User: The target is a WXG100 family protein from a type VII secretion system in Lachnospiraceae, possibly one domain of a longer chain. The binder is an 89-residue minibinder.
Target sequence: MEKKISDLDYSEIAAAINGYLNSEASIKQYVLSDLGSEVETIRKNWKGDASDKYIGKLESVYNDISNTCTALENLGVGMSREASNIYQNQ
Starting binder sequence: DDDDDDEEEVKKAFIRIIIRYVIFKPEKEDLVENMKKFLKLSEDSKEELGIDDDDFEEIKKAIKKIMKKLDDIEKDADDKIEDFEDYFD

A model of the two together, with the target as the first chain:
């Protein structure tokens, strides 16, 4: 059975992928980038066990968001490539 | 000079961190909405995309895991904001 994607289906799939990749880029730019910088500000200006514990929790959140963004990028790139290949080869 | 912790700089950094988590919430909502839209369109188009049932179930599972992780991150951030406010009221 031949694989076909209509112009409407391709456009909507591309828009959905672009939509969540844009949100992911905003998270990387406005959340992760600034969060890392502010964690270093705390590390430099606040010493002690309470600071160490708080920094550890912030780093855990940072890593979870970063890993989630990577997973989304891999999924979006893969689906975008497959959709584009089918659309252009039909 | 450099002898004491700089409480004012830490407080400013914490306020900026809170702002980042405040930004995260609407960005997470947009992300989840677009992930649901992507999942629905992929399901409607899976035969055209050449995605068999096993592959689609893996994609669906990955998307649901990511959505759950984003919810967990939001709850964790809220808890940490409350913890930190106890130190700088």
């Amino acid at each position: 059975m031949e694989k076909k994607i209509s112009d409407l289906d391709y456009s909507e799939i591309a828009a959905a992928i672009n939509g969540y990749l844009n949100s992911e880029a905003s998270i990387k730019q406005y959340v992760l980038s600034d969060l890392g910088s502010e964690v270093e500000t705390i590390r430099k200006n606040w010493k002690g066990d309470a600071s160490d514990k708080y920094i550890g929790k912030l780093e855990s959140v940072y890593n979870d968001i970063s890993n989630t963004c990577t997973a989304l990028e891999n999924l979006g790139v893969g689906m975008s490539r497959e959709a584009s290949n089918i659309y252009q080869n039909q | 000079d450099d002898d004491d912790d700089d409480e004012e700089e830490v407080k400013k950094a914490f306020i900026r961190i809170i702002i980042r988590y405040v930004i995260f919430k609407p960005e997470k909502e947009d992300l989840v909405e677009n992930m649901k839209k992507f999942l629905k369109l992929s399901e409607d188009s899976k035969e055209e995309l050449g995605i068999d049932d096993d592959d689609f179930e893996e994609i669906k599972k990955a998307i649901k895991k990511i959505m759950k992780k984003l919810d967990d991150i939001e709850k964790d951030a809220d808890d940490k904001i409350e913890d930190f406010e106890d130190y700088f009221d």
Where on the target does the binder sit?

Expert: It lies along the target's helices. One stretch runs from Asp9 to Asn45, the other from Tyr54 to Ile86, with Trp46 in a loop between them and Lys3 to Ser6 in another loop. The surface is largely nonpolar (Ile13, Ile17, Tyr20, Ile27, Leu35, Leu58, Leu72), edged with charges such as Glu38, Lys57 and Asp64. The binder covers it with a long helix 1 and a shorter helix 2. All of this, structures and outcomes alike, is computed by a prediction model; no experiment has tested it.

User: The starting design is the first baseline. One trial combines arginine 16 to lysine, glutamate 27 to threonine and isoleucine 73 to methionine. Is that a neutral change as far as binding goes?

Expert: No, it's predicted to be detrimental, so the baseline stays. There, binder Arg16 forms a salt bridge with target Glu38, Glu27 lies against target Ile27, and Ile73 covers target Asp64 and Ile65. The variant's predicted placement is too uncertain to read new contacts. Lysine keeps the positive charge at 16, so charge alone doesn't explain the loss, and the trial can't say which mutation is responsible.

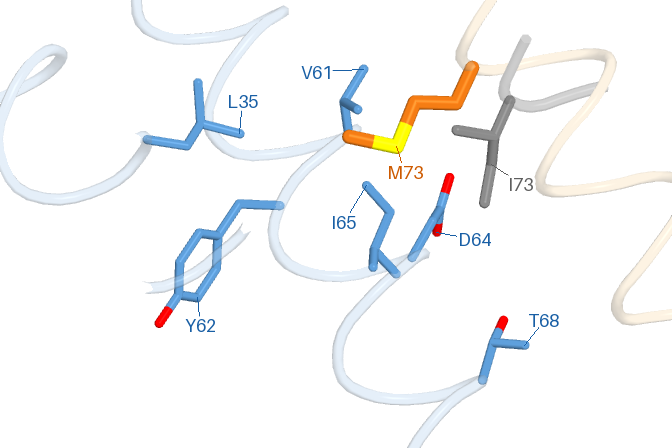
Isoleucine 73 to methionine, laid onto the earlier design's pose, with the old side chain in gray, the new one in orange and target residues such as Asp64 and Ile65 in blue. Throughout, dashed lines are the polar contacts of just the one model drawn; the text goes by what most predictions agree on, which may be fewer bonds.

User: What happens to affinity for the target when phenylalanine 84 to histidine is introduced into the binder?

Expert: Affinity is predicted to fall, and the baseline is unchanged. Phe84, near the end of helix 2, only grazes target Tyr54, and the model can't settle how the histidine variant docks. One possible reason is that histidine is smaller and more polar than phenylalanine, so it suits an aromatic neighbor less well.

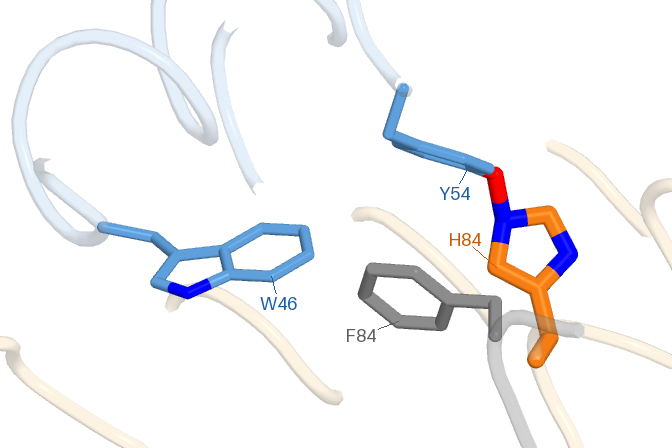
Phenylalanine 84 to histidine, with target residues Trp46 and Tyr54.

User: Next come aspartate 30 to glutamate, methionine 35 to tyrosine and serine 42 to aspartate, all in helix 1. Would one anticipate this variant to bind the target less well than the baseline?

Expert: Yes, the predictions point to weaker binding, and the mutations are dropped. In the baseline, binder Met35 packs against target Tyr20 and Leu72, while Asp30 sits near target Ser23 and Ser42 near target Met79. No reliable pose replaces that arrangement. A charge at 42 beside nonpolar Met79 could plausibly hurt, but the three mutations aren't separated.

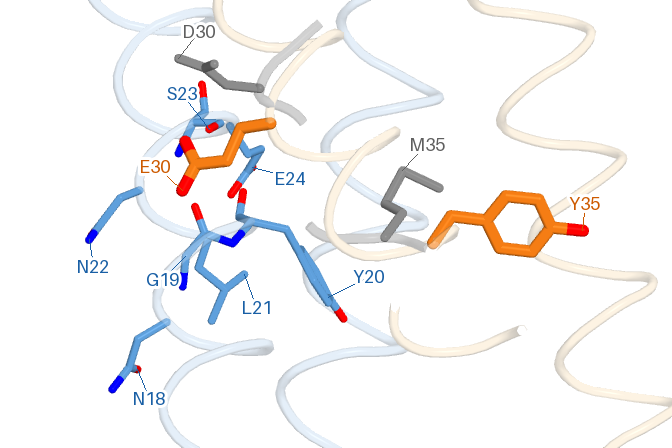
Methionine 35 to tyrosine and aspartate 30 to glutamate, laid onto the earlier design's pose, with target residues including Tyr20 and Ser23.

User: Compare the variant with aspartate 1 to asparagine and arginine 20 to isoleucine against the baseline: which binds the target more tightly?

Expert: The variant does, by prediction, and it becomes the new baseline. Arg20 had a salt bridge with target Asp34, a hydrogen bond to the backbone of target Tyr30, and contact with target Val31. Ile20 gives up both polar links but keeps Val31 and Asp34 and adds target Leu35. The likely inference is that a nonpolar side chain suits Val31 and Leu35 better. Residue 1 has no steady target contact before or after, though its share isn't isolated.

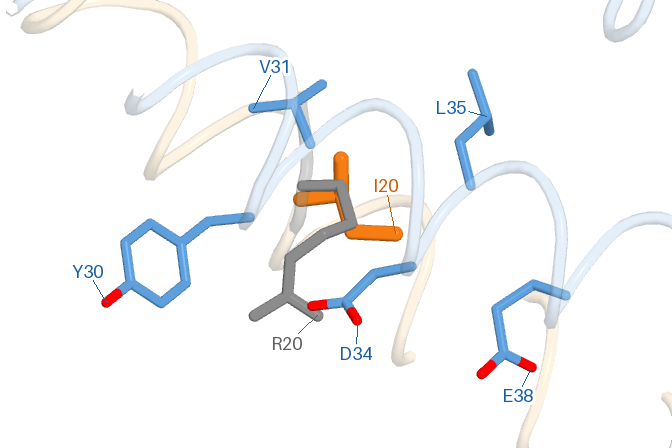
Arginine 20 to isoleucine, with target residues Tyr30, Val31, Asp34, Leu35 and Glu38.

User: Is aspartate 2 to isoleucine a neutral change as far as binding goes?

Expert: No, it's predicted to be strongly detrimental, so the baseline holds. Asp2, in the loop before helix 1, lies just within reach of target Lys47. Isoleucine removes a negative charge near that positive one, which may contribute. Such a slight contact hardly accounts for so large a drop, though, and the variant's pose is unclear.

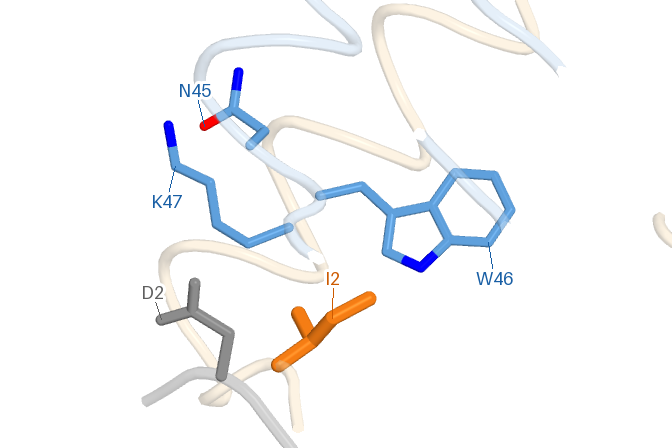
Aspartate 2 to isoleucine, laid onto the earlier design's pose, with target residues Asn45, Trp46 and Lys47.

User: What happens to affinity for the target when arginine 16 to glutamine and phenylalanine 84 to leucine are introduced into the binder together?

Expert: Affinity is predicted to fall sharply; neither mutation is kept. Binder Arg16 still bridges to target Glu38 in the baseline, whereas Phe84 now has no lasting contact. Glutamine is uncharged and can't form that salt bridge, a plausible cause. The variant lacks a dependable pose, however, and the leucine could also matter.

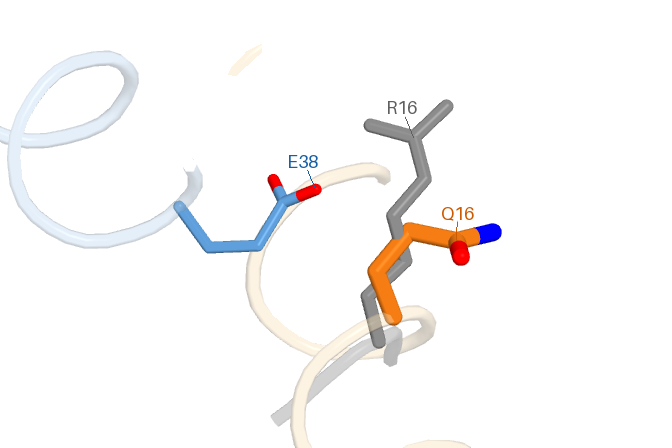
Arginine 16 to glutamine, with target residue Glu38.

User: Take glutamate 27 to glutamine, serine 45 to isoleucine and tyrosine 87 to phenylalanine. Would one anticipate this variant to bind the target less well than the baseline?

Expert: No; much better binding is predicted, and this is the new baseline. Gln27 keeps target Ile27 and adds Ser26. Residue 45, previously without a steady contact, now packs as isoleucine against target Asp9 and Ile13. Residue 87 touches nothing steadily either way. Elsewhere, binder Phe38 also reaches Ile13, while Leu49 loses target Ile86. Added nonpolar contact at Ile13 is a reasonable explanation, but the trial doesn't divide the credit.

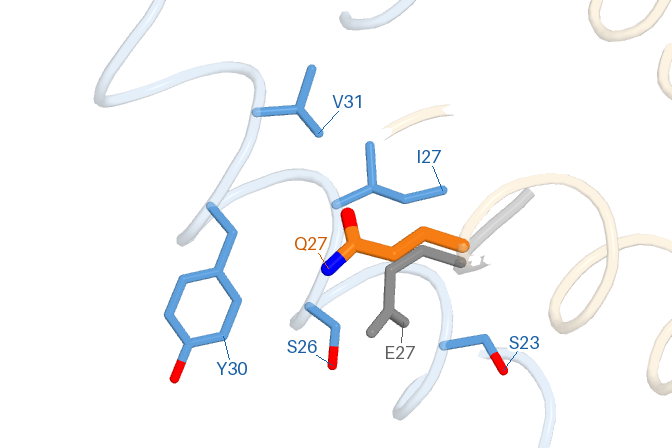
Glutamate 27 to glutamine, with target residues including Ser26 and Ile27.

User: Compare the aspartate 55 to glutamate variant with the baseline: which binds the target more tightly?

Expert: Neither; they look equivalent in the predictions, and the baseline is retained. Residue 55, at the start of helix 2, has no steady target contact as either aspartate or glutamate. Both are negatively charged, so little change is unsurprising.

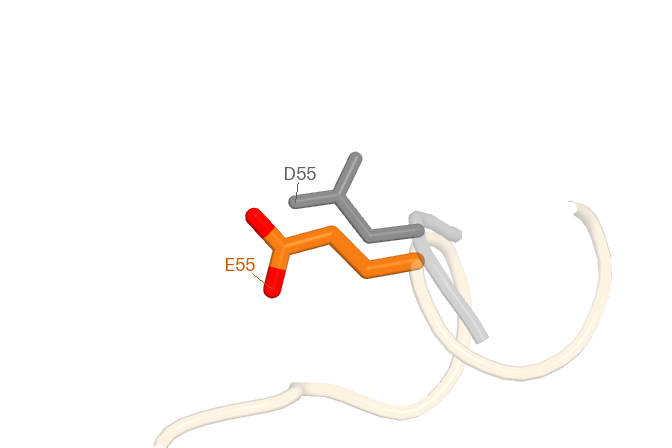
Aspartate 55 to glutamate, with no target residue close enough to be drawn.

User: Is serine 42 to valine a neutral change as far as binding goes?

Expert: Yes, it's predicted to be about neutral, so the baseline stays put. Ser42 skims target Ile13 and Met79; Val42 packs more firmly against Met79. That looks favorable for a nonpolar side chain, yet it brings no predicted gain, and the contacts don't show why.

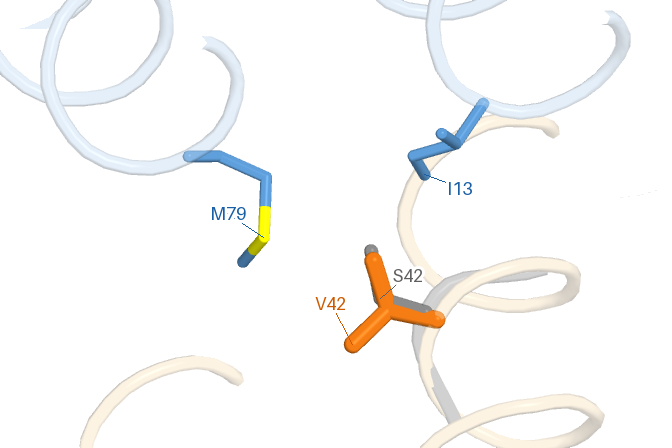
Serine 42 to valine, with target residues Ile13 and Met79.

User: What happens to affinity for the target when phenylalanine 24 to methionine, glutamate 48 to aspartate and leucine 49 to valine are introduced into the binder?

Expert: Affinity is predicted to fall by a large margin, and the baseline survives. Met24 keeps target Ile27 and Val31 but loses Ile65. Asp48 gains a salt bridge with target Lys3 but gives up Lys4, Ile5 and a hydrogen bond to the backbone of target Ser6. Val49 trades target Ala83 for Met79 and Glu82. Shorter side chains at 48 and 49 may fit less well, but no single mutation can be blamed.

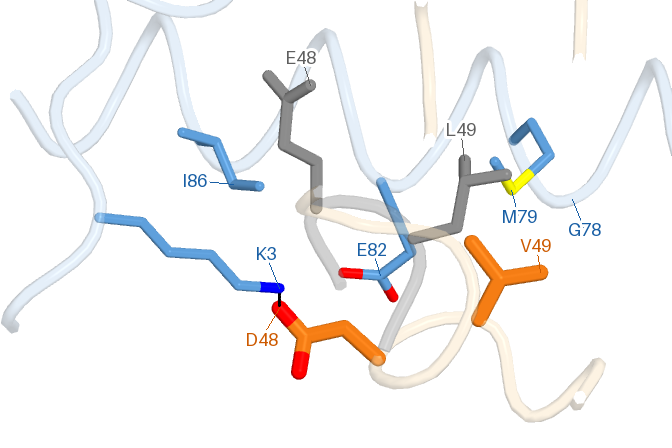
Glutamate 48 to aspartate and leucine 49 to valine, with target residues including Lys3, Met79 and Glu82.

User: Now isoleucine 45 to proline, lysine 69 to methionine and aspartate 76 to leucine. Would one anticipate this variant to bind the target less well than the baseline?

Expert: Yes, the predictions put its binding far below the baseline's, and nothing carries forward. In the baseline, binder Ile45 packs against target Asp9 and Ile13, Lys69 forms a salt bridge with target Asp64, and Asp76 brushes target Val61. The variant's position is unresolved. Proline tends to disrupt helices, and 45 lies within helix 1, so that is one likely contributor among three.

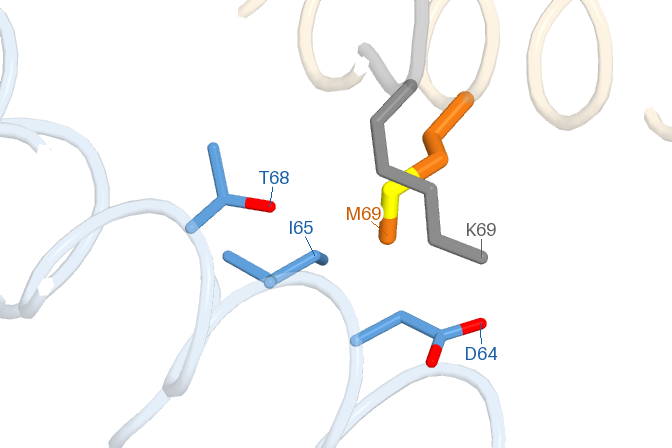
Lysine 69 to methionine, laid onto the earlier design's pose, with target residues Asp64, Ile65 and Thr68.

User: Compare the variant with glutamine 27 to valine, lysine 28 to valine and isoleucine 59 to tyrosine against the baseline: which binds the target more tightly?

Expert: The baseline does, by a wide predicted margin, so it remains. Val27 loses target Ser26 and Ile27 and touches Ser23 instead. Val28 loses a marginal contact with Ile27, while Tyr59 settles against target Leu75 and Met79. Far from these positions, binder Asp5 and Asp6 lose their links to target Asn45, Trp46 and Lys47. Valine's smaller size may explain the lost contact at 27; the distant losses have no obvious cause.

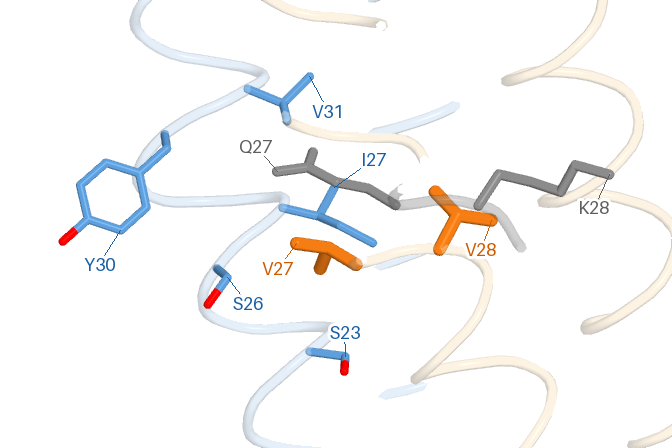
Glutamine 27 to valine and lysine 28 to valine, with target residues including Ser23, Ser26 and Ile27.

User: Are isoleucine 17 to valine and isoleucine 45 to methionine together a neutral change as far as binding goes?

Expert: No, they're predicted to be highly detrimental, and the baseline stands. Val17 still meets target Leu35, Glu38 and Leu58, as Ile17 does. Met45 keeps target Asp9 but loses Ile13, and binder Glu48 loses its hydrogen bond to the backbone of target Ser6. The lost nonpolar contact at Ile13 may matter, though the pair isn't separated.

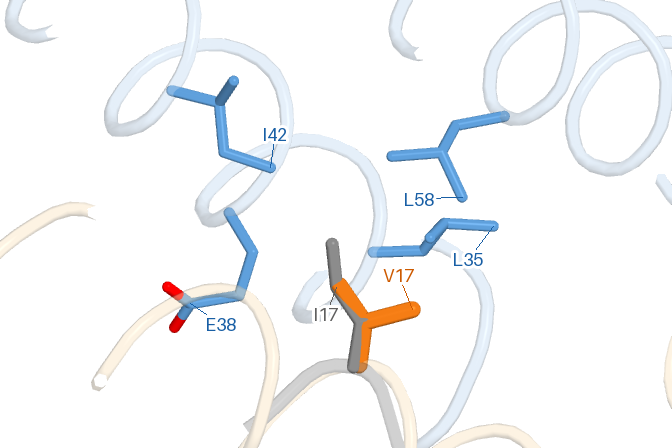
Isoleucine 17 to valine, with target residues Leu35, Glu38, Ile42 and Leu58.

User: What happens to affinity for the target when lysine 28 to proline and leucine 49 to glutamate are introduced into the binder?

Expert: Affinity is predicted to fall steeply, leaving the baseline in place. Lys28 lies well inside helix 1, near target Ile27, and Leu49 packs against target Ala83. The variant can't be placed with confidence. Proline within a helix and a charge against a nonpolar patch are both unfavorable on general grounds, and either could be at fault.

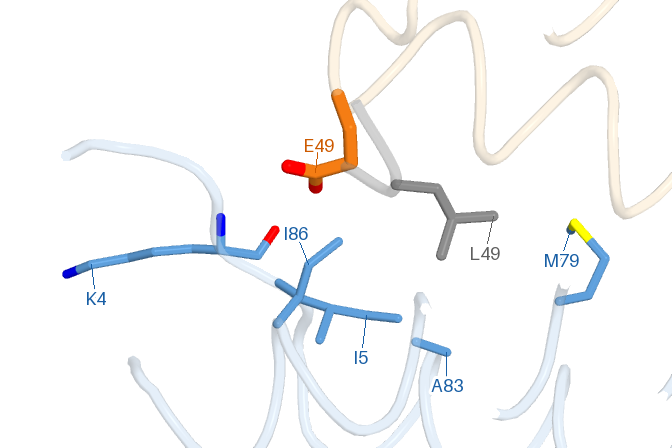
Leucine 49 to glutamate, laid onto the earlier design's pose, with target residues including Met79, Ala83 and Ile86.

User: Aspartate 55 to glutamate returns, joined by lysine 80 to arginine and phenylalanine 84 to isoleucine. Would one anticipate this variant to bind the target less well than the baseline?

Expert: No; better binding is predicted, and all three mutations enter the new baseline. Arg80 keeps target Lys57 and Val61 and adds Leu58, despite lying close to the like charge of Lys57. Ile84 retreats to a light touch on target Tyr54, losing Leu58. Since glutamate 55 alone is about neutral, the gain probably involves 80, 84 or the combination, but the contacts don't say which.

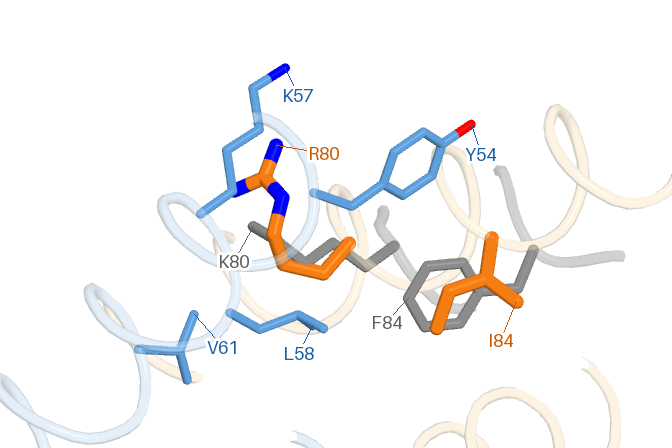
Lysine 80 to arginine and phenylalanine 84 to isoleucine, with target residues Tyr54, Lys57, Leu58 and Val61.

User: Compare the variant with leucine 41 to tyrosine and glutamate 48 to threonine against the baseline: which binds the target more tightly?

Expert: Neither; they look equivalent by prediction, and the baseline doesn't change. Tyr41 keeps target Glu12 and Ile13 and adds packing and a hydrogen bond with Asp9. Thr48 retains only target Ile5, losing Lys4, Asp9 and the hydrogen bond to the Ser6 backbone. Gains at one position may offset losses at the other.

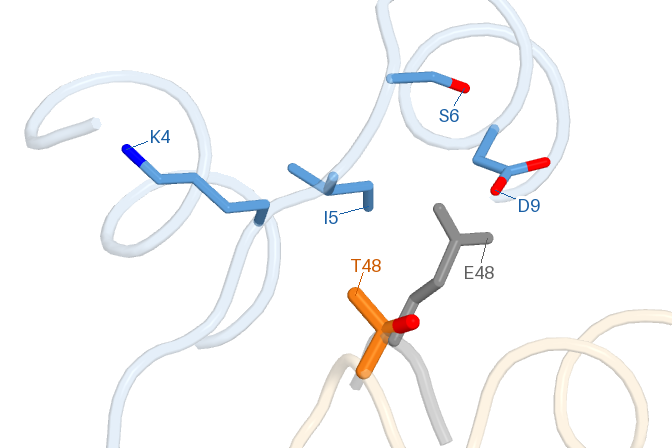
Glutamate 48 to threonine, with target residues Lys4, Ile5, Ser6 and Asp9.

User: Is arginine 80 to histidine a neutral change as far as binding goes?

Expert: No, it's predicted to be beneficial, and it becomes the baseline. His80 still packs against target Lys57 and Leu58, though it releases Val61. Histidine is mostly uncharged at neutral pH, so relief of the repulsion between Arg80 and Lys57 is a sensible inference. This mutation stands alone, so the predicted gain belongs to it.

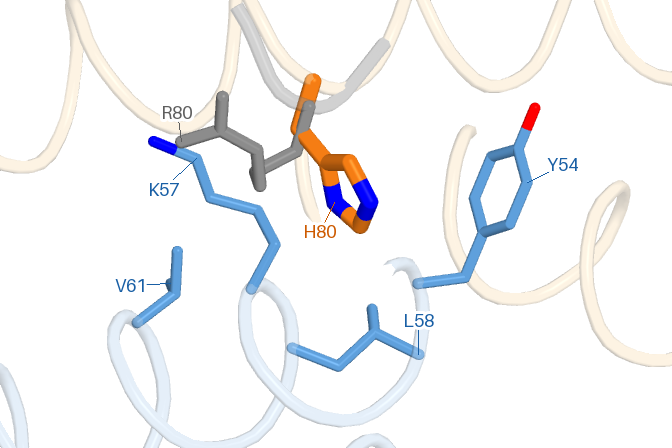
Arginine 80 to histidine, with target residues Tyr54, Lys57, Leu58 and Val61.

User: Which design is best overall?

Expert: This last one, predicted to bind far better than the start. It carries asparagine 1, isoleucine 20, glutamine 27, isoleucine 45, glutamate 55, histidine 80, isoleucine 84 and phenylalanine 87.
Final binder sequence: NDDDDDEEEVKKAFIRIIIIYVIFKPQKEDLVENMKKFLKLSEDIKEELGIDDDEFEEIKKAIKKIMKKLDDIEKDADDHIEDIEDFFD

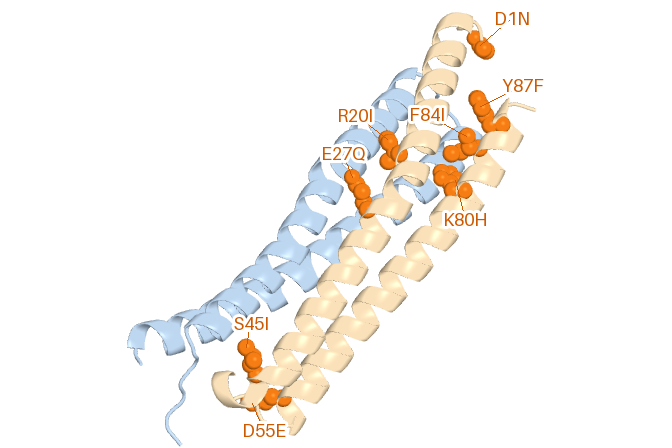
The whole final complex, with the target in pale blue, the binder in pale orange, and the side chains that differ from the start as orange spheres.

User: So what does this target want from a binder?

Expert: The predictions favor a nonpolar ridge along helix 1. Ile17, Ile20, Phe24, Leu31, Phe38 and Ile45 meet target residues such as Leu35, Val31, Ile27, Tyr20 and Ile13. Isoleucine at 20 and isoleucine at 45 each arrive in a predicted gain, though alongside other mutations, while proline and methionine at 45 appear only in losing combinations. At 49, leucine is the safer choice over valine or glutamate, though neither was tried alone.

Charge seems to matter at the edges. Arg16 faces target Glu38 and Lys69 faces target Asp64; the variants that replace them lose, always alongside other mutations. Aspartate at 2 is worth keeping near target Lys47. At 80, beside Lys57, histidine is favored over arginine. Glutamine suits 27 better than valine or threonine, as far as combined mutations can show.

What the predictions advise against, then, is proline within helix 1, charge against the nonpolar patches and, more tentatively, a full positive charge beside Lys57. More contact isn't a guarantee either: valine 42 packs better yet gains nothing in the predictions.